# Antibody Fv variants against a DUF427 domain-containing protein

The starting design was an antibody Fv modelled against a DUF427 domain-containing protein from Alphaproteobacteria. All structures and binding effects described here were computed, not measured.

Target sequence: MSSHITITPIEGPVSIAAGKISLGESRNALEMREGGYPPVVYVPRGDIAMGKLKRTTRATTCPWKGQASYYSITTPDGVLDNAVWSYEEPKADVAQIAGHLAFYTDRVTVTRG

Starting design: VH: QVQLQESGPGLVKPSETLSLTCTVSGFSVSGSNLHWVRQAPGKGLEWLGVIFPGGITHYNTPFTSRLTISVDTSKNQFSLKLSSVTAADTAVYYCARIMLEDDDHWGQGTLVTVSS VL: EIVLTQSPDFQSVTPKEKVTITCRASQSVNYYLHWYQQKPDQSPKLLIKHILDLMSGIPSRFSGSGSGTDFTLTINSLEAEDAATYYCQQTNKHPWTFGQGTKLEIK

Predicted starting complex, target first:
């Protein structure tokens, strides 16, 4: 594992919401720390209401993590464009985040219980 | 659409406090990485500091004693206060949202002149 | 503090030429190295994130390369609208820092 990226299990529940719409709850979330950025929560997609998400054409590439795909969230109040990302086939150093989603917290509420 | 706009006095007297507000729309200040950057006339970009979700701040070393970045969630705004200003603090001041896995969004900048 | 040194400080270039700008970090920044373009009287515009990730709406003539401490921004066929000042930035460690800038002018 690369020394500039750390991944640790989050103890306890994590809940995900877009406004009043619950997207799910997980006891298997991961916390990733890298660079000069705050920690990012990664949640197994099996714990997320994937039917409320739509994959978009946005993609970004990280040389250490791989290619990220993006999802929008449909809510009664509108669409939160590209509010979710996922490394569908992450590189070996971060293989733990395979099948996980991360969220922009200025649009999606991530609560640790 | 995501937007940021700086506002505040364009002229500040030496030794006084420079105070700027960034008004934002299209995102929540409480969940964002919110930055101030300045640029003296004819000079390069200088990172001043950041406020992260939860109120955690990091300031550039020369500013640790003079700079305060704060958030007002009720108004969806964040602010900069820089105390004891001199002519060296004359610059265009930018507010910005800079996230790990997202595009940047910057305000258009506001010129602040420090002069008697 | 991580110092970023760009080269050159200034370059006058002919349209359609290939332009390279280098950025050297005083210590490793891993992949947390980004490139900005700034035109006169405008805010900085992010071109490339994490060494090589081209931002949406940025022309494909722009590319980035490098690793660790040595990085390059390349403009493969310069257009007149590319006249601007270019900055590298590192976000590996606080304080975040910018390079001193490289000004490109069109002949």
């Amino acid at each position: 594992m690369s020394s500039h990226i750390t991944i640790t299990p989050i103890e306890g529940p994590v809940s995900i919401a877009a406004g009043k719409i619950s997207l799910g709850e997980s006891r298997n979330a991961l916390e990733m720390r890298e660079g000069g950025y705050p920690p990012v929560v990664y949640v197994p997609r099996g714990d997320i209401a994937m039917g409320k998400l739509k994959r978009t054409t946005r993609a970004t590439t990280c040389p250490w993590k791989g290619q990220a795909s993006y999802y929008s969230i449909t809510t009664p109040d509108g669409v939160l464009d590209n509010a979710v990302w996922s490394y569908e086939e992450p590189k070996a150093d971060v293989a733990q985040i395979a099948g996980h989603l991360a969220f922009y917290t200025d649009r999606v509420t991530v609560t640790r219980g | 659409q995501v937007q940021l706009q700086e506002s505040g006095p364009g002229l500040v007297k030496p030794s006084e406090t420079l105070s700027l507000t960034c008004t934002v729309s299209g995102f929540s200040v409480s969940g964002s990485n919110l930055h101030w950057v300045r640029q003296a006339p004819g000079k390069g970009l200088e990172w001043l500091g950041v406020i992260f979700p939860g109120g955690i701040t990091h300031y550039n070393t020369p500013f640790t004693s003079r700079l305060t970045i704060s958030v007002d969630t009720s108004k969806n705004q964040f602010s900069l206060k820089l105390s004891s200003v001199t002519a060296a603090d004359t610059a265009v001041y930018y507010c910005a949202r800079i996230m790990l896995e997202d595009d940047d969004h910057w305000g258009q900048g506001t010129l602040v002149t420090v002069s008697s | 503090e991580i110092v970023l040194t760009q080269s050159p400080d200034f370059q006058s270039v002919t349209p359609k030429e290939k332009v390279t700008i280098t950025c050297r970090a005083s210590q490793s920044v891993n992949y947390y190295l980004h490139w900005y373009q700034q035109k006169p009287d405008q805010s900085p515009k992010l071109l490339i994130k994490h060494i090589l990730d081209l931002m949406s709406g940025i022309p494909s003539r722009f590319s980035g390369s490098g690793s660790g401490t040595d990085f390059t921004l390349t403009i493969n066929s310069l257009e007149a609208e590319d006249a601007a000042t270019y900055y590298c930035q590192q976000t590996n460690k606080h304080p975040w820092t910018f390079g001193q800038g490289t000004k490109l002018e069109i002949k």

The prefixes H: and L: mark the binder's heavy and light chains, each numbered sequentially; unprefixed residues belong to the target.

The light-chain loops CDR-L1 and CDR-L3 lay along the target's Glu34–Pro38 loop, with CDR-L1 also reaching His4 and Cys62–Trp64. CDR-H1 met a second loop at Thr105 and Asp106. CDR-H3 supplied salt bridges from H:Arg97 to Asp106, H:Glu101 to Lys65 and H:Asp102 to Arg107. Each variant was made from and compared with the current lead, initially this design.

## H:M99R

With H:M99R, predicted binding was much weaker. H:Met99 in CDR-H3 had only grazed Tyr37, and the variant could not be placed reliably. So slight a contact did not explain the loss, although a new positive charge may have been hard to accommodate there.

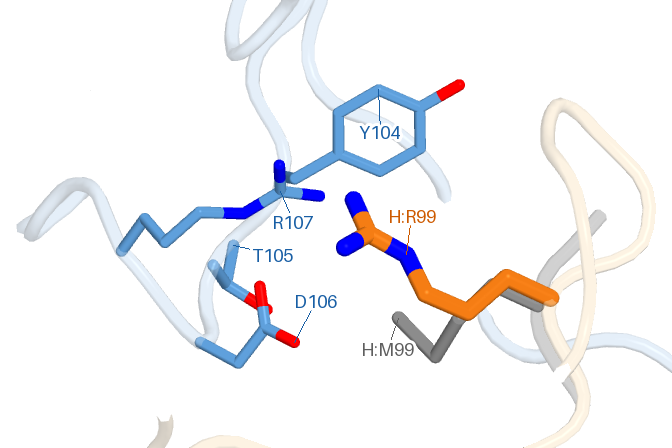
H:M99R overlaid on the earlier pose, with the old side chain in gray, the new one in orange and target residues Tyr104–Arg107 in blue. Each close-up shows one of several predicted models, with close polar atoms joined by dashes; only those that persist from model to model count as bonds in the text.

## H:S28R

H:S28R was expected to help greatly. In CDR-H1, serine had rested against Asp106; arginine kept that contact and added a hydrogen bond to the Asp106 backbone, plausibly fastening the two loops together. This variant became the current lead.

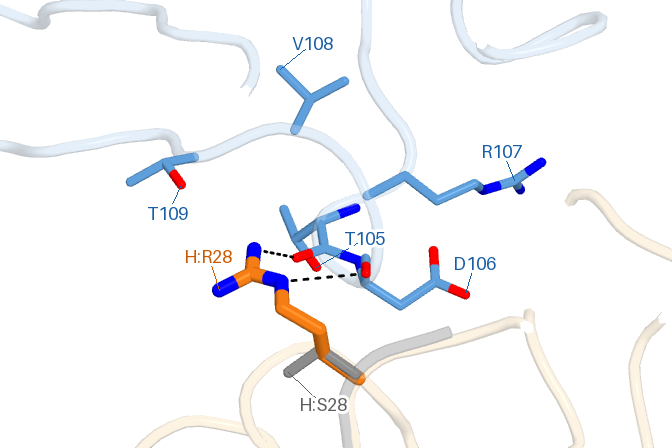
H:S28R beside target residues Thr105–Thr109.

## H:R28S and L:Y31H

Combining H:R28S with L:Y31H had a strongly negative predicted effect, and no dependable complex emerged. H:Arg28 had bonded to the Asp106 backbone, while L:Tyr31 in CDR-L1 had bonded to Glu34 and lain against His4, Cys62 and Trp64. Undoing the previous gain could account for the loss, so the result said little about the histidine.

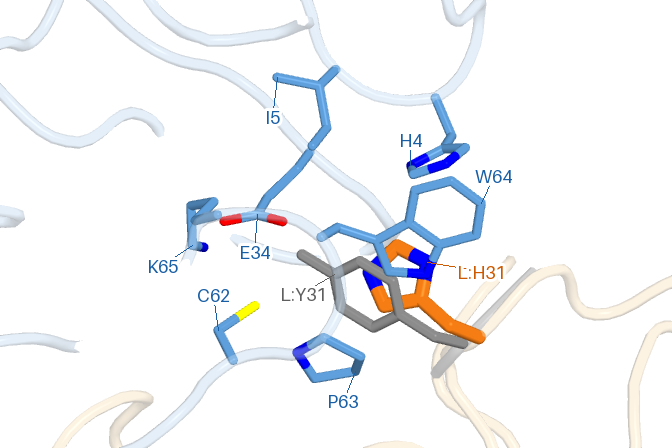
L:Y31H superimposed on the earlier pose, near target His4, Glu34 and Cys62–Lys65.

## H:D102R

By the model, H:D102R made the Fv far less likely to bind. The CDR-H3 aspartate had contacted Tyr104 and formed a salt bridge with Arg107. The variant's placement was uncertain, but reversing the charge probably turned that attraction into repulsion.

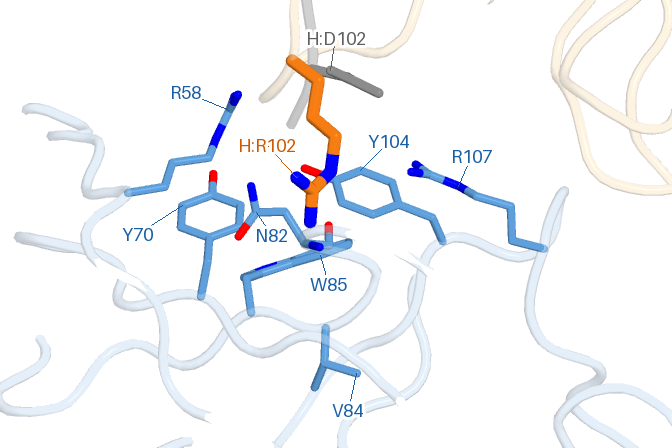
H:D102R laid onto the earlier pose, with target Arg58, Tyr104 and Arg107.

## H:S32D

H:S32D was expected to hurt severely. H:Ser32 in CDR-H1 had just brushed Asp106. No reliable pose was obtained with aspartate, which would presumably have brought one carboxylate up against another.

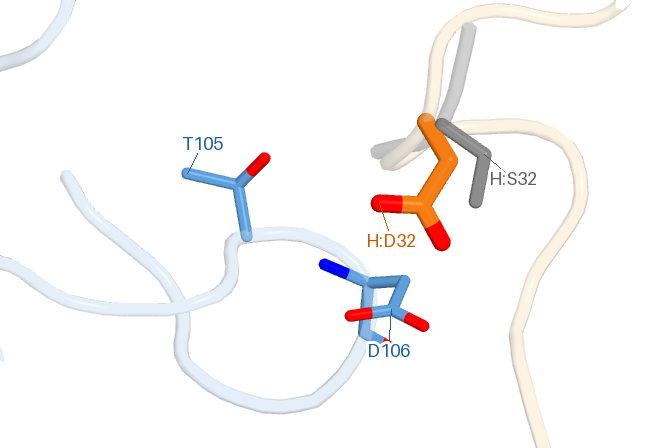
H:S32D overlaid on the earlier pose, beside target Thr105 and Asp106.

## H:R97W and L:Y31A

Predicted binding was far weaker for H:R97W with L:Y31A, and the model settled on no clear arrangement. Tryptophan could not reproduce the salt bridge from H:Arg97 to Asp106. Alanine lacked both the ring that had covered His4, Cys62 and Trp64 and the hydroxyl that could bond to Glu34. Either loss, or both, may have been responsible.

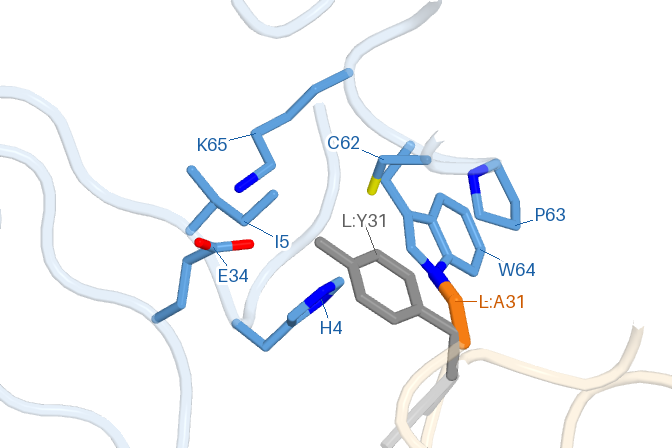
L:Y31A with target His4, Glu34 and Cys62–Lys65.

## H:F52W and L:Y31H

The predicted effect of H:F52W together with L:Y31H was positive. In CDR-H2, phenylalanine had touched only Pro38, whereas the larger tryptophan also reached Tyr37. L:His31 exchanged tyrosine's hydrogen bond to Glu34 for one to His4, and added Pro63 to the packing against His4, Cys62 and Trp64. Elsewhere, L:Asp53 gained contact with Thr60 and L:Trp96 with Gly36. Broader packing offered a likely explanation, though neither mutation could be credited alone. Both were carried forward with H:Arg28 in the current lead.

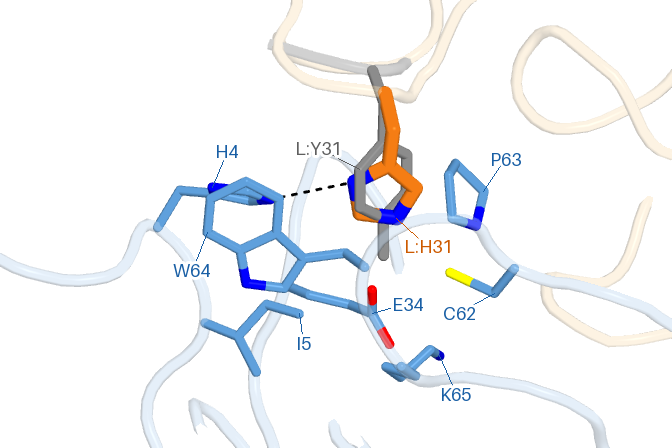
L:Y31H among target His4, Glu34, Cys62, Pro63 and Trp64.

## H:N33H

H:N33H left predicted binding about the same and was not retained. Asparagine and histidine both leaned on Pro38 from CDR-H1, so the ring found no new partner. A contact between H:Glu101 and Tyr104 disappeared without evident cost.

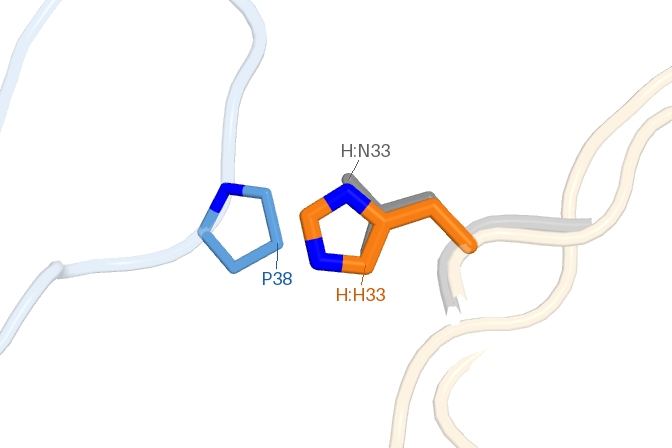
H:N33H next to target Pro38.

## H:R28N

H:R28N was expected neither to help nor to hurt. In the current lead, arginine hydrogen-bonded to the Thr105 backbone; asparagine bonded instead to the Asp106 backbone, partly through its own main chain. H:Glu101 again lost its packing against Tyr104. The tie suggested that engaging this loop's backbone mattered more than a positive charge. Arginine was kept.

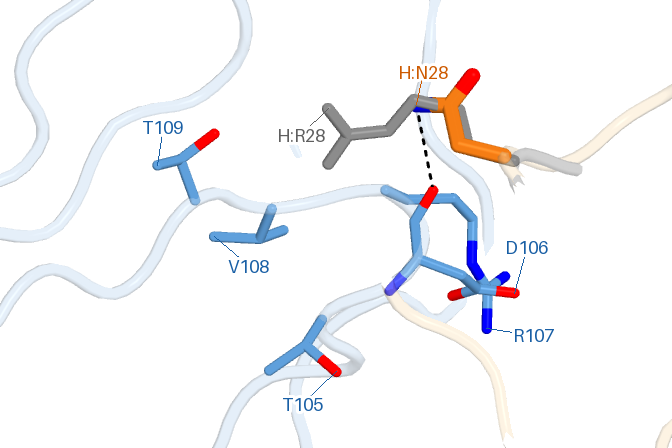
H:R28N alongside target residues Thr105–Thr109.

## H:L100V and L:H50E

The variant carrying H:L100V and L:H50E was much less likely to bind, by the model, and could not be positioned with confidence. H:Leu100 in CDR-H3 had sat against Glu34 and Tyr37, while L:His50 in CDR-L2 had only skimmed Thr61–Pro63. The shorter, β-branched valine may have fitted poorly, or glutamate may have introduced an unpaired charge; the two effects were not separated.

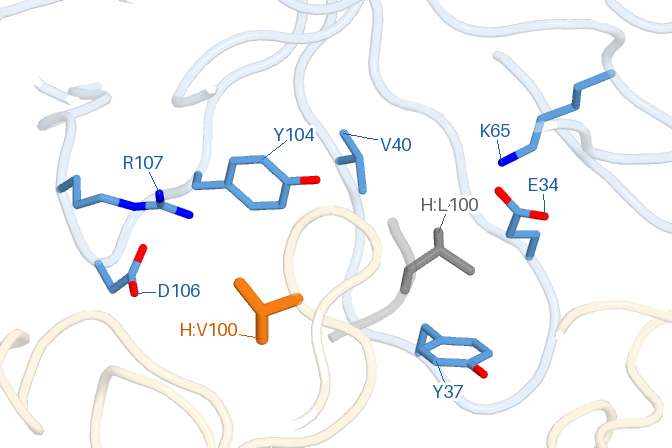
H:L100V superimposed on the earlier pose, near target Glu34, Tyr37 and Tyr104.

## H:F27N and L:N92L

H:F27N with L:N92L gave weaker predicted binding. In CDR-H1, asparagine preserved phenylalanine's contact with Asp106 and added a hydrogen bond to it. In CDR-L3, leucine kept the main-chain bond to Gly36. New hydrogen bonds also joined H:Ser32 to Asp106 and L:Asn30 to His4, while H:Glu101 lost its packing against Tyr104. These contacts did not explain the decline; phenylalanine may have supported its loop's shape, or leucine may have been left exposed.

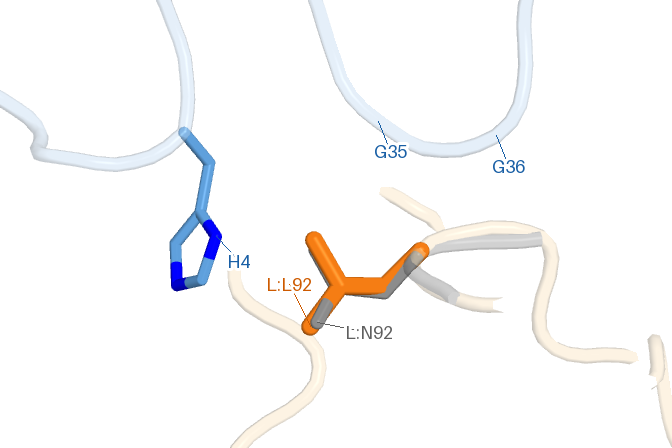
L:N92L with target His4, Gly35 and Gly36.

## H:L100P and L:N30H

Together, H:L100P and L:N30H had a roughly neutral predicted effect, and neither was kept. Proline gave up leucine's packing against Glu34 and Tyr37 but made a backbone hydrogen bond to Tyr104, which now lay against H:Met99 instead of H:Glu101. In CDR-L1, histidine touched His4 as asparagine had. Gains and losses apparently balanced.

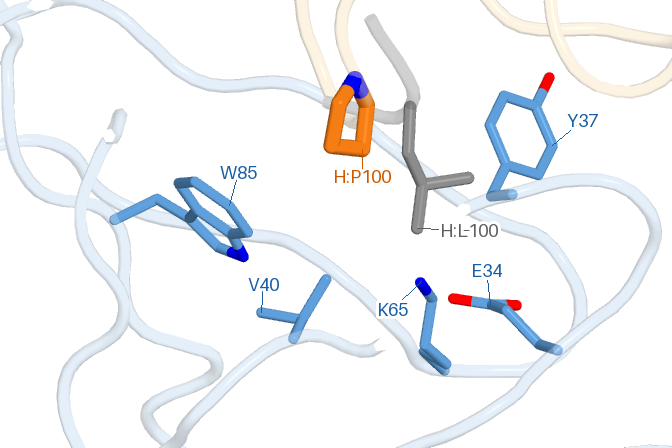
H:L100P near target Glu34, Tyr37 and Lys65.

## L:Y32R

L:Y32R weakened predicted binding sharply. The CDR-L1 tyrosine had nestled among His4, Glu34, Gly35 and Tyr37 and hydrogen-bonded to Glu34. Arginine formed a salt bridge with Glu34 and still touched Tyr37, but lost His4 and Gly35. Packing of H:Leu100 against Glu34 and of H:Glu101 against Tyr104 also lapsed. A complementary charge seemed a poor substitute for a flat ring fitted to this surface.

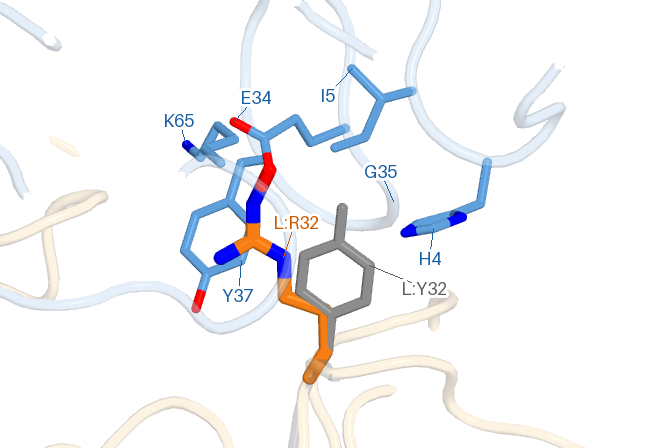
L:Y32R among target His4, Glu34, Gly35 and Tyr37.

## H:S32A

Predicted binding was stronger with H:S32A. Serine had scarcely reached Asp106, whereas alanine packed against it, and H:Arg28 gained a main-chain hydrogen bond with the same residue. Taken with the aspartate result, this suggested that a small, uncharged side chain let CDR-H1 settle against the acidic residue. The mutation joined the current lead.

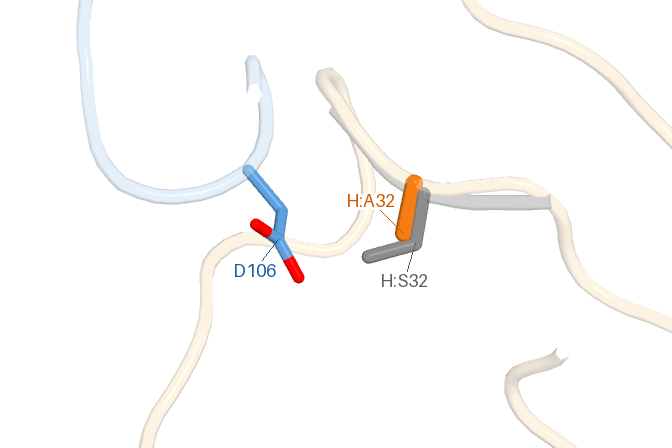
H:S32A beside target Asp106.

## H:L100P

On its own, H:L100P left the Fv about as likely to bind, by the model. Proline kept leucine's contact with Tyr37, lost that with Glu34 and again bonded to Tyr104 through its backbone. That bond may have offset the losses, which included the salt bridge from H:Asp102 to Arg107. Leucine stayed.

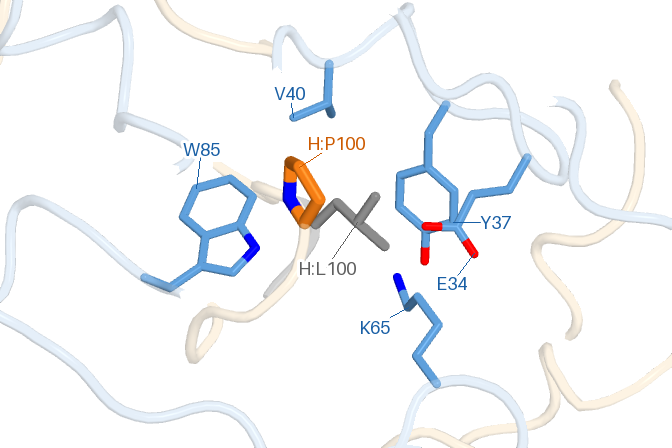
H:L100P with target Glu34, Tyr37, Val40 and Trp85.

## L:Y32F

L:Y32F made little difference to predicted binding and was not adopted. Phenylalanine lost the hydrogen bond to Glu34 but preserved the packing against His4, Glu34, Gly35 and Tyr37, and L:His31 picked up a bond to Glu34. Set beside the arginine variant, this pointed to the ring, more than the hydroxyl, as the important feature.

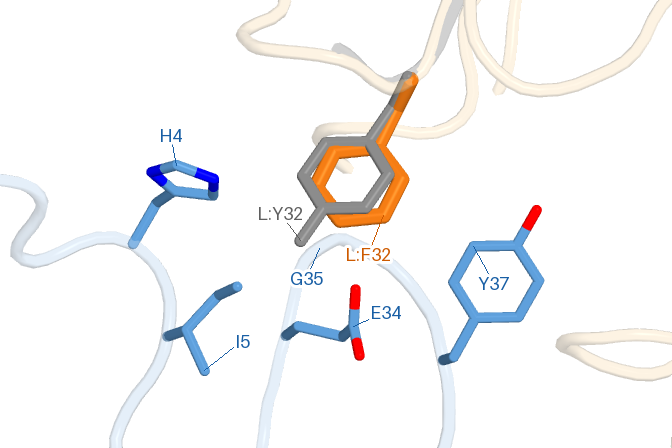
L:Y32F near target His4, Glu34, Gly35 and Tyr37.

## H:N33W

No appreciable change in binding was predicted for H:N33W. Tryptophan extended asparagine's contact with Pro38 to Tyr37 and Val40. Meanwhile, H:Asp102 shifted its packing from Tyr104 to Tyr70 and lost its salt bridge to Arg107, perhaps cancelling any benefit. The current lead was unchanged.

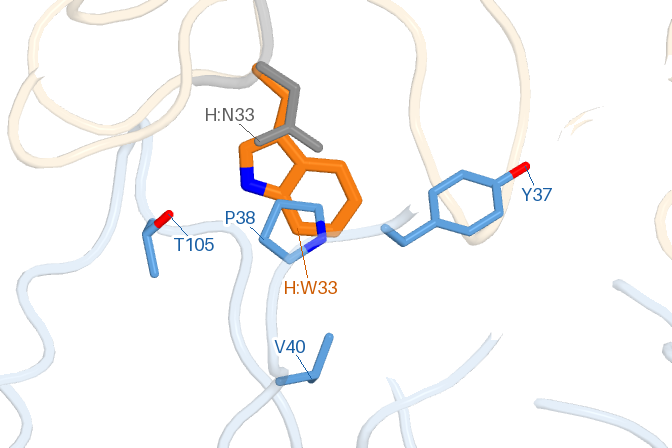
H:N33W beside target Tyr37, Pro38, Val40 and Thr105.

## Final design: H:S28R, H:S32A, H:F52W and L:Y31H

The best-ranked design carried H:S28R, H:S32A, H:F52W and L:Y31H. Its predicted binding was much stronger than that of the starting design, and its interface was modelled with confidence.

Final sequence: VH: QVQLQESGPGLVKPSETLSLTCTVSGFRVSGANLHWVRQAPGKGLEWLGVIWPGGITHYNTPFTSRLTISVDTSKNQFSLKLSSVTAADTAVYYCARIMLEDDDHWGQGTLVTVSS VL: EIVLTQSPDFQSVTPKEKVTITCRASQSVNHYLHWYQQKPDQSPKLLIKHILDLMSGIPSRFSGSGSGTDFTLTINSLEAEDAATYYCQQTNKHPWTFGQGTKLEIK

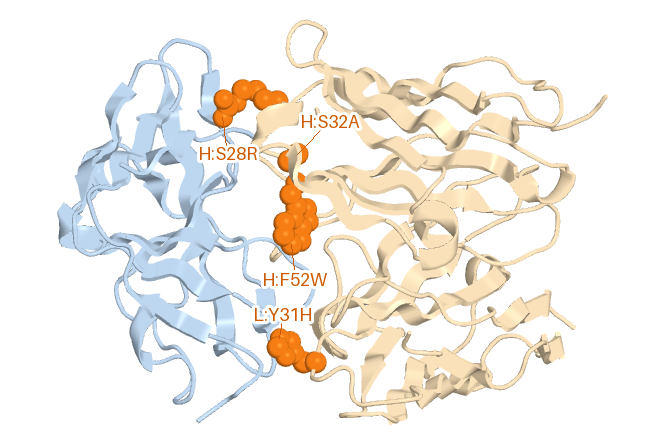
The final complex, with the target in pale blue, the binder in pale orange and side chains that differ from the start as orange spheres.

At Thr105–Asp106, the predictions favored a close-fitting CDR-H1, with arginine or asparagine at H:28 bonding to the target backbone and a small, neutral alanine at H:32. In CDR-H3 they favored keeping complementary charges: H:Arg97 faced Asp106, H:Glu101 faced Lys65, H:Asp102 faced Arg107, and both H:Asp102 and H:Asp103 paired with Arg58. Of these, only H:Asp102 was varied alone, and losing its bridge to Arg107 appeared far more tolerable than reversing its charge.

Around Glu34–Pro38, the predictions favored aromatic packing, most clearly from tyrosine or phenylalanine at L:32. Tryptophan at H:52 and histidine at L:31 were favored as a pair, while L:Thr91, L:Asn92, L:His94 and L:Trp96 held the Gly36 backbone. H:33 accepted larger rings and H:100 accepted proline, without predicted gain.

The predictions argued against arginine at H:99, H:102 or L:32 and against aspartate at H:32. They also disfavored H:R97W with L:Y31A, H:L100V with L:H50E and, less strongly, H:F27N with L:N92L, although the responsible mutation in each pair remained unresolved.